User: The target is antibiotic biosynthesis monooxygenase from Brevundimonas sp.

Target sequence: MYGLITRLTANPGQREALTELLVGGLAYRPGCLSYIVALDPQTHDGLWVTEVWMDEAAHKASLAMPETKSFTTRGWPMIATMHDTVVTQPVGGLGLD

Starting antibody Fv, numbered sequentially along each chain: VH: EVQLEQSGAELMKPGASVKISCKATGYTVTRRVVEWIKQRPGHSLEWIGEIYPLAFLEYYNEKVKGKVTFTADASSNTAYMQLSSLTSEDSAVYYCARFDDGDEYWGQGTTLTVSS VL: DIELTQSPATLSVTPGDSVSLSCRASQSVISTLHWYQQKSHESPRLLIKYASTLESGIPSRFSGSGSGTDFTLSINSVETEDFGVYFCQQRLGRPFTFGGGTKLDIK

Structure prediction before any mutation:
Amino acid sequence: MYGLITRLTANPGQREALTELLVGGLAYRPGCLSYIVALDPQTHDGLWVTEVWMDEAAHKASLAMPETKSFTTRGWPMIATMHDTVVTQPVGGLGLD
Amino acid sequence: EVQLEQSGAELMKPGASVKISCKATGYTVTRRVVEWIKQRPGHSLEWIGEIYPLAFLEYYNEKVKGKVTFTADASSNTAYMQLSSLTSEDSAVYYCARFDDGDEYWGQGTTLTVSS
Amino acid sequence: DIELTQSPATLSVTPGDSVSLSCRASQSVISTLHWYQQKSHESPRLLIKYASTLESGIPSRFSGSGSGTDFTLSINSVETEDFGVYFCQQRLGRPFTFGGGTKLDIK
């Protein structure tokens, strides 16, 4: 499995709209096993996105999908800062079995 | 420590292409957004665009669309900006940068001179 | 594109003077406006983030104010190391545009 944990900051006042686009637009792509969007309670505009993919190839293939291209147009402009992305090797967990 | 080290000055002829490198140390370049900025002599800073290599997310300023291509190479931990069909308007200092809410890092700049 | 207009273009002062630099946006950027200093032959350095938050390591004689479309960078009692060019940048909407700059010269 291939995991990604990303912290990002939305533009001021756009965190709610960005969350809706992430959850509604990107959570159901083929090869994605888990997709969790969480508000950062310590900031006004911070978000965490935790992803688990079958493998890195599945994640790479998802980048050409219509859902991802729609996000590039509509959602990407709402992101002020994309902070560090942590790559992980998920080994399991509730909901991933 | 985080550092961005750019390739050296370039002297080019009109119509040529050039590739400017930005080598990161202290972090993995493909896991963060790299921004590119142009500064012509006597002019302000011009934001060229950005790349998030891990997700192939790119944004180009419309003013440079078709002129500029961003890439990154994970094995060398280096981001690249290629400029094509060079003209004298492309003569400038080019910066790569990593912006993170006050944890900003800038390359030292790469001077590009295009003359006939 | 969101345009940023800085004024004055050049400001000549004596060390010890206090100055204010203006940045005006063509549409509201809320408070997503940052100030940079660039000295000759150097990369820009962040001074103020989000209109008014002083960056770590920047002297307290620098301050920022404003929101929406009108922003001000203030330098209380200019020192000789403060001479250079000052840029504002908005980061609300791509492209993340810069102002034309204000050159702070010694008189």

Advisor: Every structure and binding effect here comes from computation, not experiment.

User: Is light-chain R94P something I'd regret ordering?

Advisor: Probably; predicted binding gets far worse. Arg94 in CDR-L3 hydrogen-bonds to the backbone of target Trp76 and Ile79. Proline cannot donate such bonds and stiffens the loop, which may be why no reliable complex emerges.

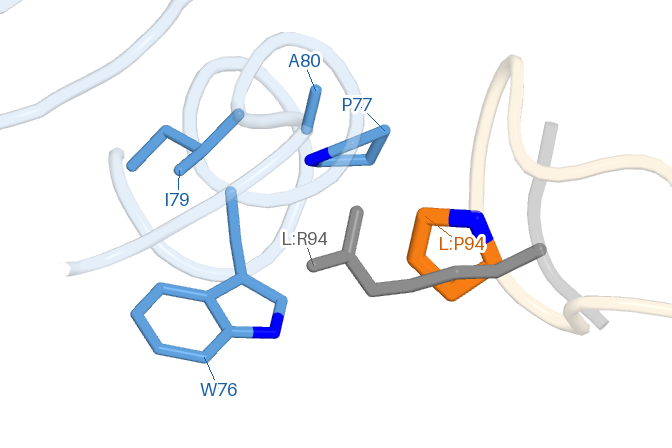
Light-chain R94P near target Trp76 and Ile79, with the old side chain gray, the new one orange and target residues blue. These views use one predicted model apiece and draw its polar contacts as dashes; a bond that most other predictions lack is treated as absent in the text.

User: Are heavy-chain L54V and A55R likely to reinforce the interaction?

Advisor: No, it is likely undermined badly. In CDR-H2, Leu54 rests against target Thr85 and Ala55 grazes target Leu63. The variant has no dependable pose, and either valine's shorter reach or arginine's bulk and charge could be responsible.

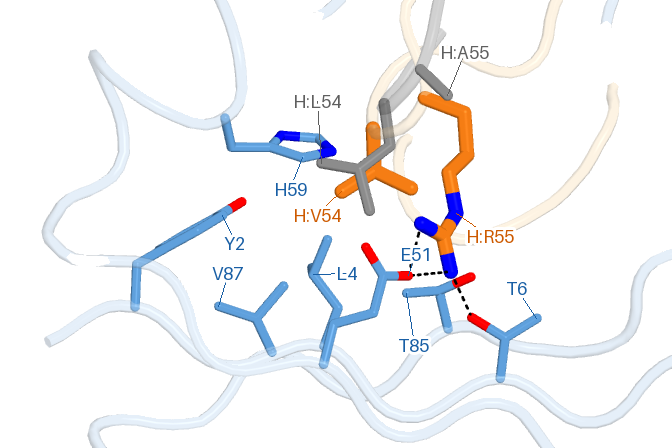
Heavy-chain L54V and A55R near target Leu4, His59 and Thr85.

User: Classify heavy-chain A55P with F56L: enhancing, neutral or detrimental?

Advisor: Strongly detrimental, as modelled. Phe56 originally lies against Leu63 in a target helix, but the binder's placement becomes uncertain. Proline may distort CDR-H2, though the two substitutions cannot be separated.

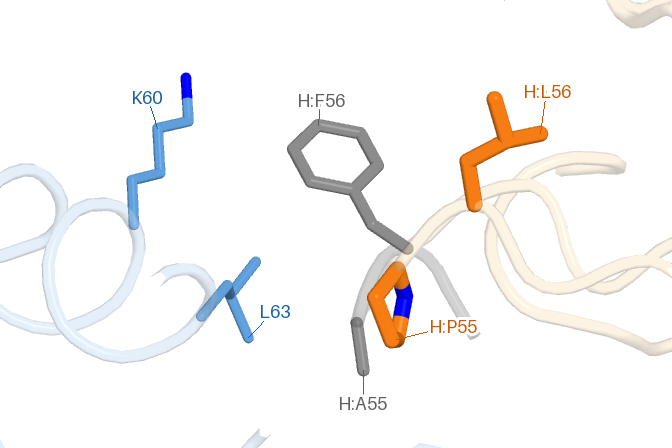
Heavy-chain A55P and F56L near target Lys60 and Leu63.

User: If we introduce light-chain T32S, should the binder improve?

Advisor: Yes, improvement is expected, and this becomes the working design. Both threonine and serine at this CDR-L1 position only brush target Pro12. Elsewhere, heavy-chain Asp101 gains a hydrogen bond to target Thr9 and contact with target His83, while light-chain Ile30 leaves target Pro12 and light-chain Arg94 loses its bond to target Ile79. Removing a methyl group may let the antibody settle differently.

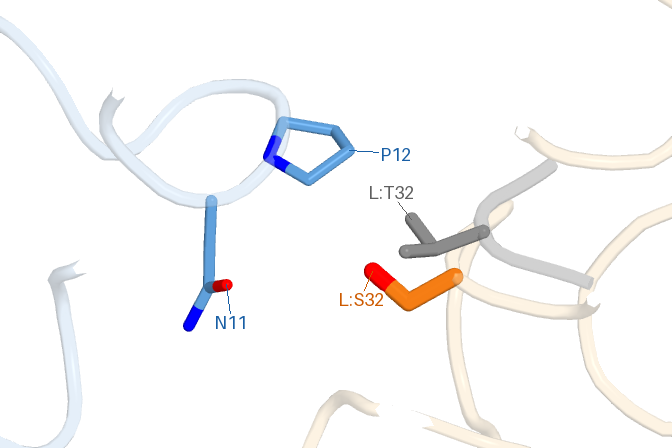
Light-chain T32S near target Asn11 and Pro12.

User: Do heavy-chain L57P and light-chain L92I cost us any binding?

Advisor: Yes, a loss is predicted. Leu57 in CDR-H2 spans target Thr72 and Trp76, whereas proline reaches only Thr72. In CDR-L3, Ile92 keeps leucine's contact with target Asn11, adds a backbone hydrogen bond to it and touches target Pro12. Uncovering the tryptophan may outweigh those gains.

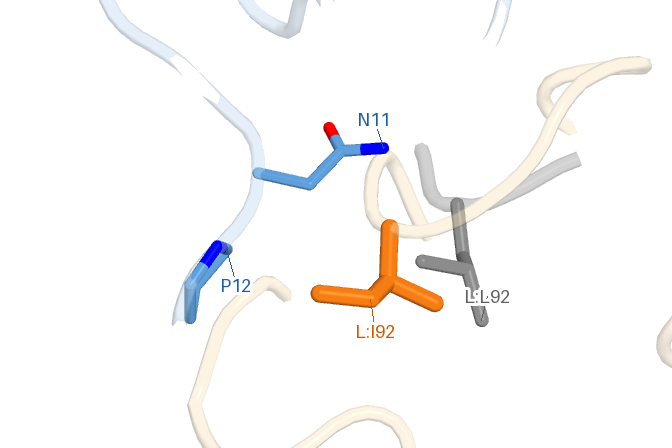
Light-chain L92I near target Asn11 and Pro12.

User: Would I regret ordering heavy-chain L54H with A55L?

Advisor: Probably; computed binding gets worse. His54 trades leucine's contact with target Thr85 for target Leu4, and heavy-chain Arg31 also slips off Thr85. Leu55 only skims target Leu63 and Met82. Weaker packing on the Thr85 loop is a plausible cause.

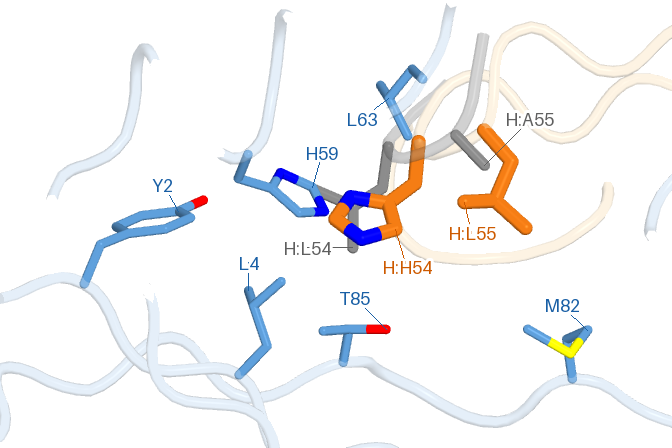
Heavy-chain L54H and A55L near target Leu4, Leu63, Met82 and Thr85.

User: Are heavy-chain R31H and light-chain L92P likely to strengthen the interaction?

Advisor: No, it is likely weakened. In CDR-H1, His31 keeps arginine's contact with target Val87 but loses Thr85. Pro92 shifts its packing from target Asn11 to Pro12 and bonds to Asn11 through its backbone. The lost packing may matter, and a new salt bridge from heavy-chain Asp101 to target Arg7 does not rescue the candidate.

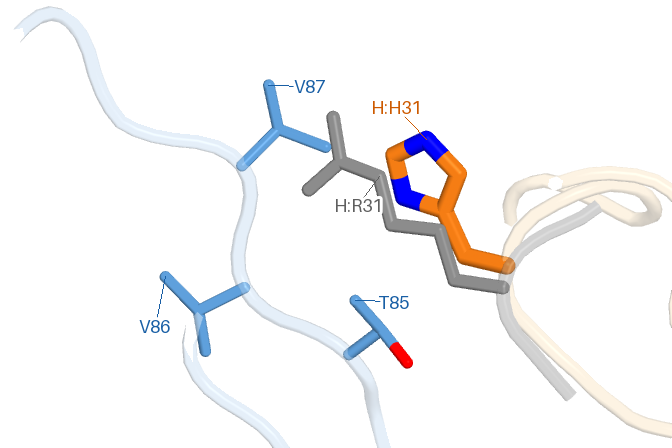
Heavy-chain R31H near target Thr85 and Val87.

User: How would you classify light-chain S32T with L92S?

Advisor: Strongly detrimental in the prediction. Thr32 undoes the earlier gain and still just brushes target Pro12. Ser92 makes a backbone hydrogen bond to target Asn11 but lacks leucine's packing there. Heavy-chain Asp101 also loses its contact with target Thr9 and its bond to target Thr81, so both substitutions may contribute.

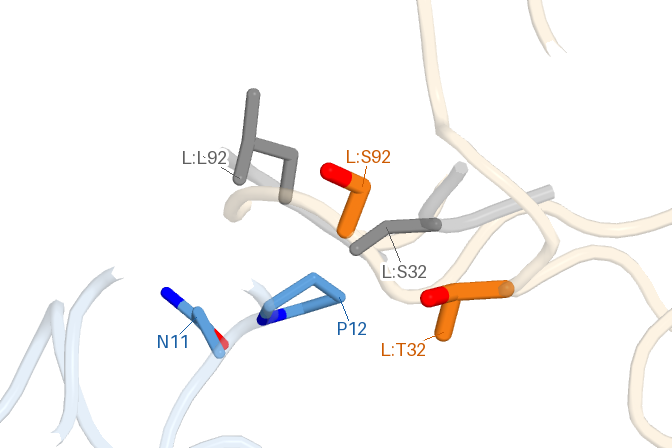
Light-chain S32T and L92S near target Asn11 and Pro12.

User: Should we expect improvement from heavy-chain R32Y with light-chain S32W?

Advisor: No, expect a steep decline, with no convincing pose. Tyrosine removes the salt bridge from Arg32 in CDR-H1 to target Asp84, while tryptophan puts a large ring beside target Pro12, where the smaller serine beat threonine. Crowding is plausible but unproven.

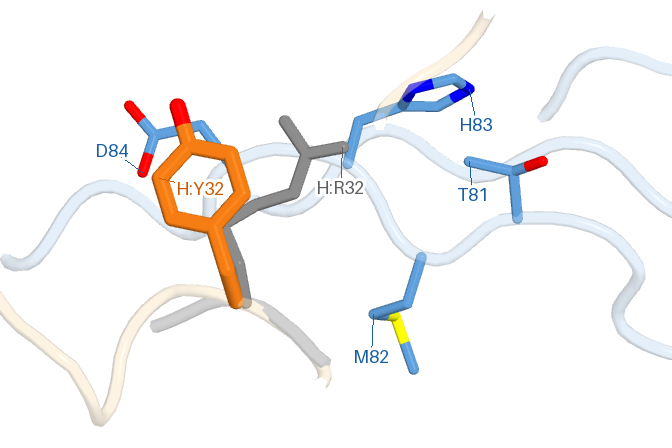
Heavy-chain R32Y near target His83 and Asp84.

User: Does heavy-chain Y52T cost us anything?

Advisor: Yes, much of the predicted binding is lost, along with any settled pose. Tyr52 in CDR-H2 nestles against target Trp76 and Met82 and hydrogen-bonds to target Thr85. Threonine keeps a hydroxyl but is presumably too short for either job.

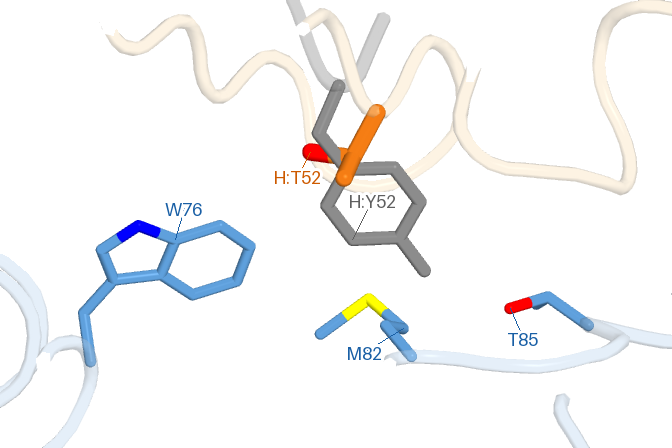
Heavy-chain Y52T near target Trp76, Met82 and Thr85.

User: Would I regret heavy-chain F56K with light-chain L92Y?

Advisor: Probably; modelled binding gets far worse. Phe56 meets target Leu63 and Leu92 meets target Asn11, but the variant cannot be placed reliably. Either lysine's positive charge or tyrosine's bulk might be the trouble.

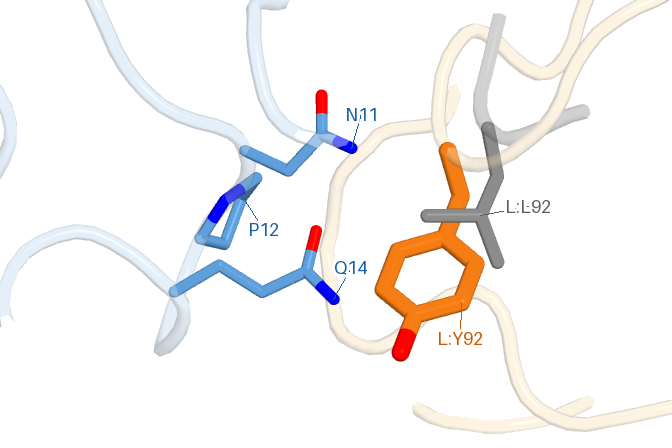
Light-chain L92Y near target Asn11, Pro12 and Gln14.

User: Is heavy-chain D100Q likely to reinforce the interaction?

Advisor: No, it is likely undermined severely. Asp100 in CDR-H3 hydrogen-bonds to target His83, and glutamine yields no trustworthy complex. It is longer and neutral, suggesting that aspartate's reach, charge or both matter.

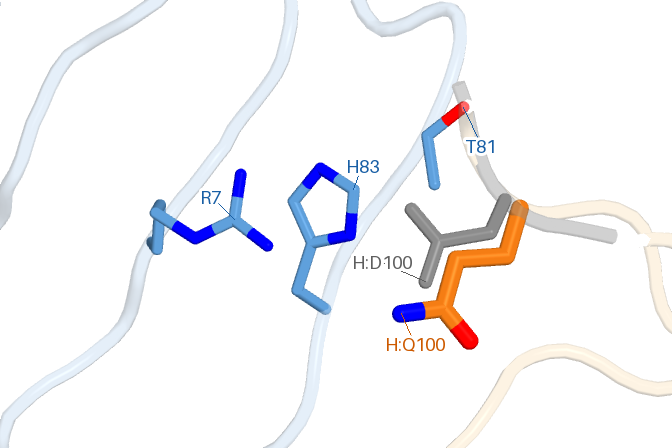
Heavy-chain D100Q near target Arg7, Thr81 and His83.

User: Is heavy-chain R32H with F56E enhancing, neutral or detrimental?

Advisor: Enhancing, by prediction, and both join the working design. His32 still lies against target His83 and Asp84, and although its salt bridge is gone, heavy-chain Arg98 now pairs with Asp84. Heavy-chain Asp100 and Asp101 add packing with target His83 and Thr81 respectively, while Asp101 leaves target Thr9. Glu56 still touches target Leu63, so a ring is not required there. The rearranged contacts may explain the gain, but neither substitution can be credited alone.

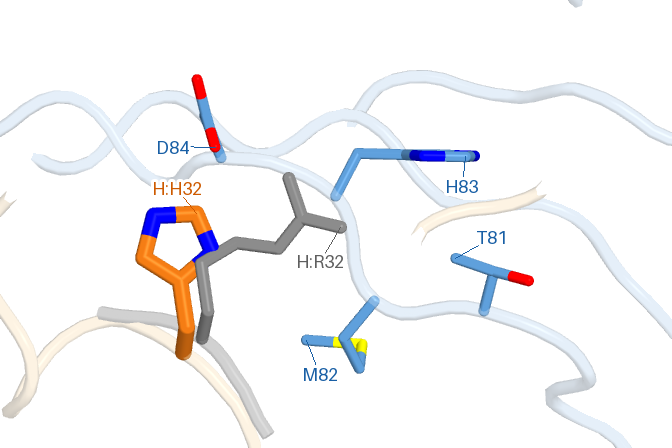
Heavy-chain R32H near target Met82, His83 and Asp84.

User: If we introduce light-chain L92F, should the binder improve?

Advisor: No, expect a decline. Phenylalanine loses leucine's packing against target Asn11, though its backbone bonds to that residue. Light-chain Arg94 regains its bonds to target Trp76 and Ile79, so the contacts explain the drop poorly. Leucine's shape may simply fit better.

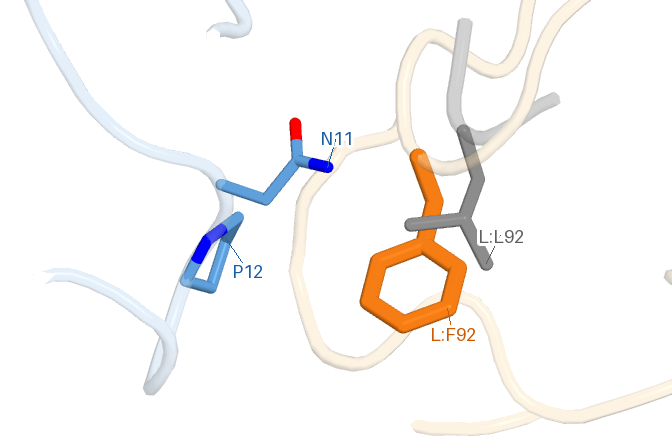
Light-chain L92F near target Asn11 and Pro12.

User: Do heavy-chain R31L and A55L cost us any binding?

Advisor: No, they gain predicted binding, and the working design takes both. Where Arg31 now touches only target Val87, Leu31 adds packing and a backbone-to-backbone hydrogen bond with target Thr85. Leu55 extends alanine's light touch on target Leu63 to His59, Phe71 and Met82. Leucines plausibly suit these largely nonpolar surfaces, though their shares are unknown. The earlier decline with A55L may therefore owe more to L54H.

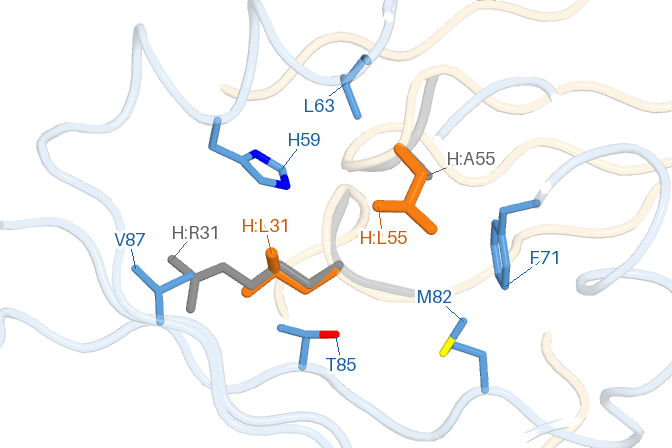
Heavy-chain R31L and A55L near target Leu63, Phe71, Met82, Thr85 and Val87.

User: Are heavy-chain L54G and L57S something I'd regret ordering?

Advisor: Probably; computed binding gets far worse. Leu54 fits against target Leu4, His59 and Thr85, whereas glycine merely skirts His59 and Leu63. Ser57 retains leucine's contacts with target Thr72 and Trp76. Heavy-chain Leu31 and Tyr52 both lose their bonds to target Thr85, suggesting that Leu54 helps hold this region together, although serine may contribute to the loss.

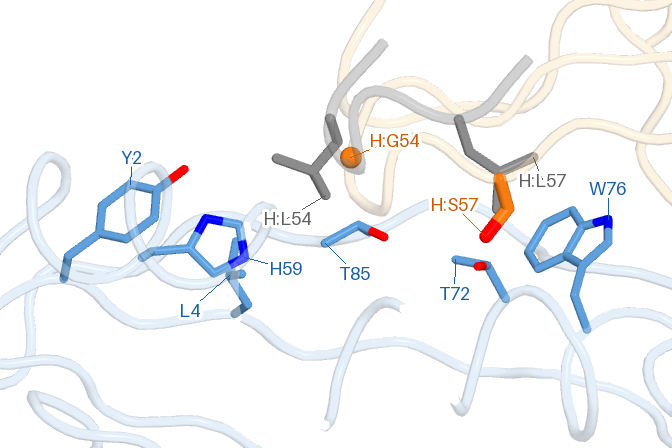
Heavy-chain L54G and L57S near target Leu4, His59, Thr72, Trp76 and Thr85.

User: Are heavy-chain Y27L and Y52W likely to reinforce the interaction?

Advisor: No, it is likely much weakened. Leu27 in CDR-H1 gives up tyrosine's faint contact with target Asp84. Trp52 keeps target Trp76 and Met82 and reaches Ile79, but lacks the hydroxyl that bonds to target Thr85. Heavy-chain Leu31 loses its Thr85 bond too, and heavy-chain His32 its bond to the target Met82 backbone. A larger ring seems no replacement for tyrosine, though Y27L may share the blame.

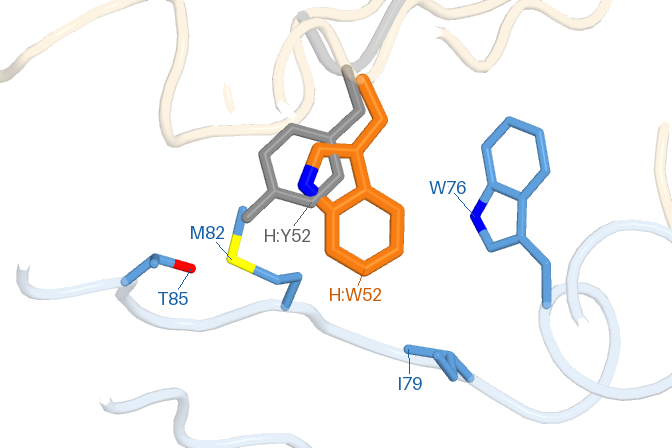
Heavy-chain Y52W near target Trp76, Ile79, Met82 and Thr85.

User: Which design comes out best overall?

Advisor: The one with heavy-chain R31L, R32H, A55L and F56E plus light-chain T32S. Its modelled interface is confident, and its predicted binding is far better than the start's.

Its sequence: VH: EVQLEQSGAELMKPGASVKISCKATGYTVTLHVVEWIKQRPGHSLEWIGEIYPLLELEYYNEKVKGKVTFTADASSNTAYMQLSSLTSEDSAVYYCARFDDGDEYWGQGTTLTVSS VL: DIELTQSPATLSVTPGDSVSLSCRASQSVISSLHWYQQKSHESPRLLIKYASTLESGIPSRFSGSGSGTDFTLSINSVETEDFGVYFCQQRLGRPFTFGGGTKLDIK

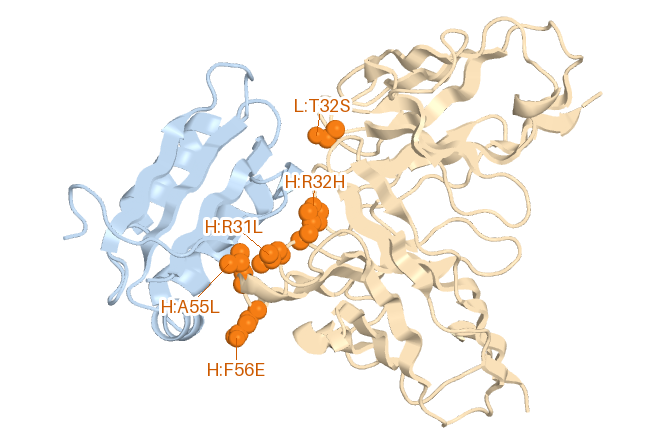
The whole final complex, with the target pale blue, the binder pale orange and side chains that differ from the start as orange spheres.

User: What does this target want from a binder?

Advisor: The predictions favor a close fit along target Thr81 to Val87 and against the helical Trp76. In the heavy chain, that means Tyr52, with a ring for target Trp76 and Met82 and a hydroxyl for target Thr85, flanked by leucines at 31, 54 and 57. Heavy-chain Glu50 hydrogen-bonds to Trp76. The target's polar Thr81, His83 and Asp84 are met by heavy-chain Asp101, Asp100, Arg98 and His32. Heavy-chain Leu55 and Glu56 suit the surface around target Leu63, though each is favored only as part of a pair.

In the light chain, the predictions favor a small serine at 32, leucine at 92 against target Asn11, and arginine at 94 beside target Trp76.

They disfavor shortening heavy-chain Tyr52, swapping heavy-chain Asp100 for glutamine, and placing phenylalanine at light-chain 92. Every candidate that replaces heavy-chain Leu54 or adds a proline to these loops also declines, though mostly with a second substitution present. Added hydrogen bonds or salt bridges do not reliably help when nearby packing is lost.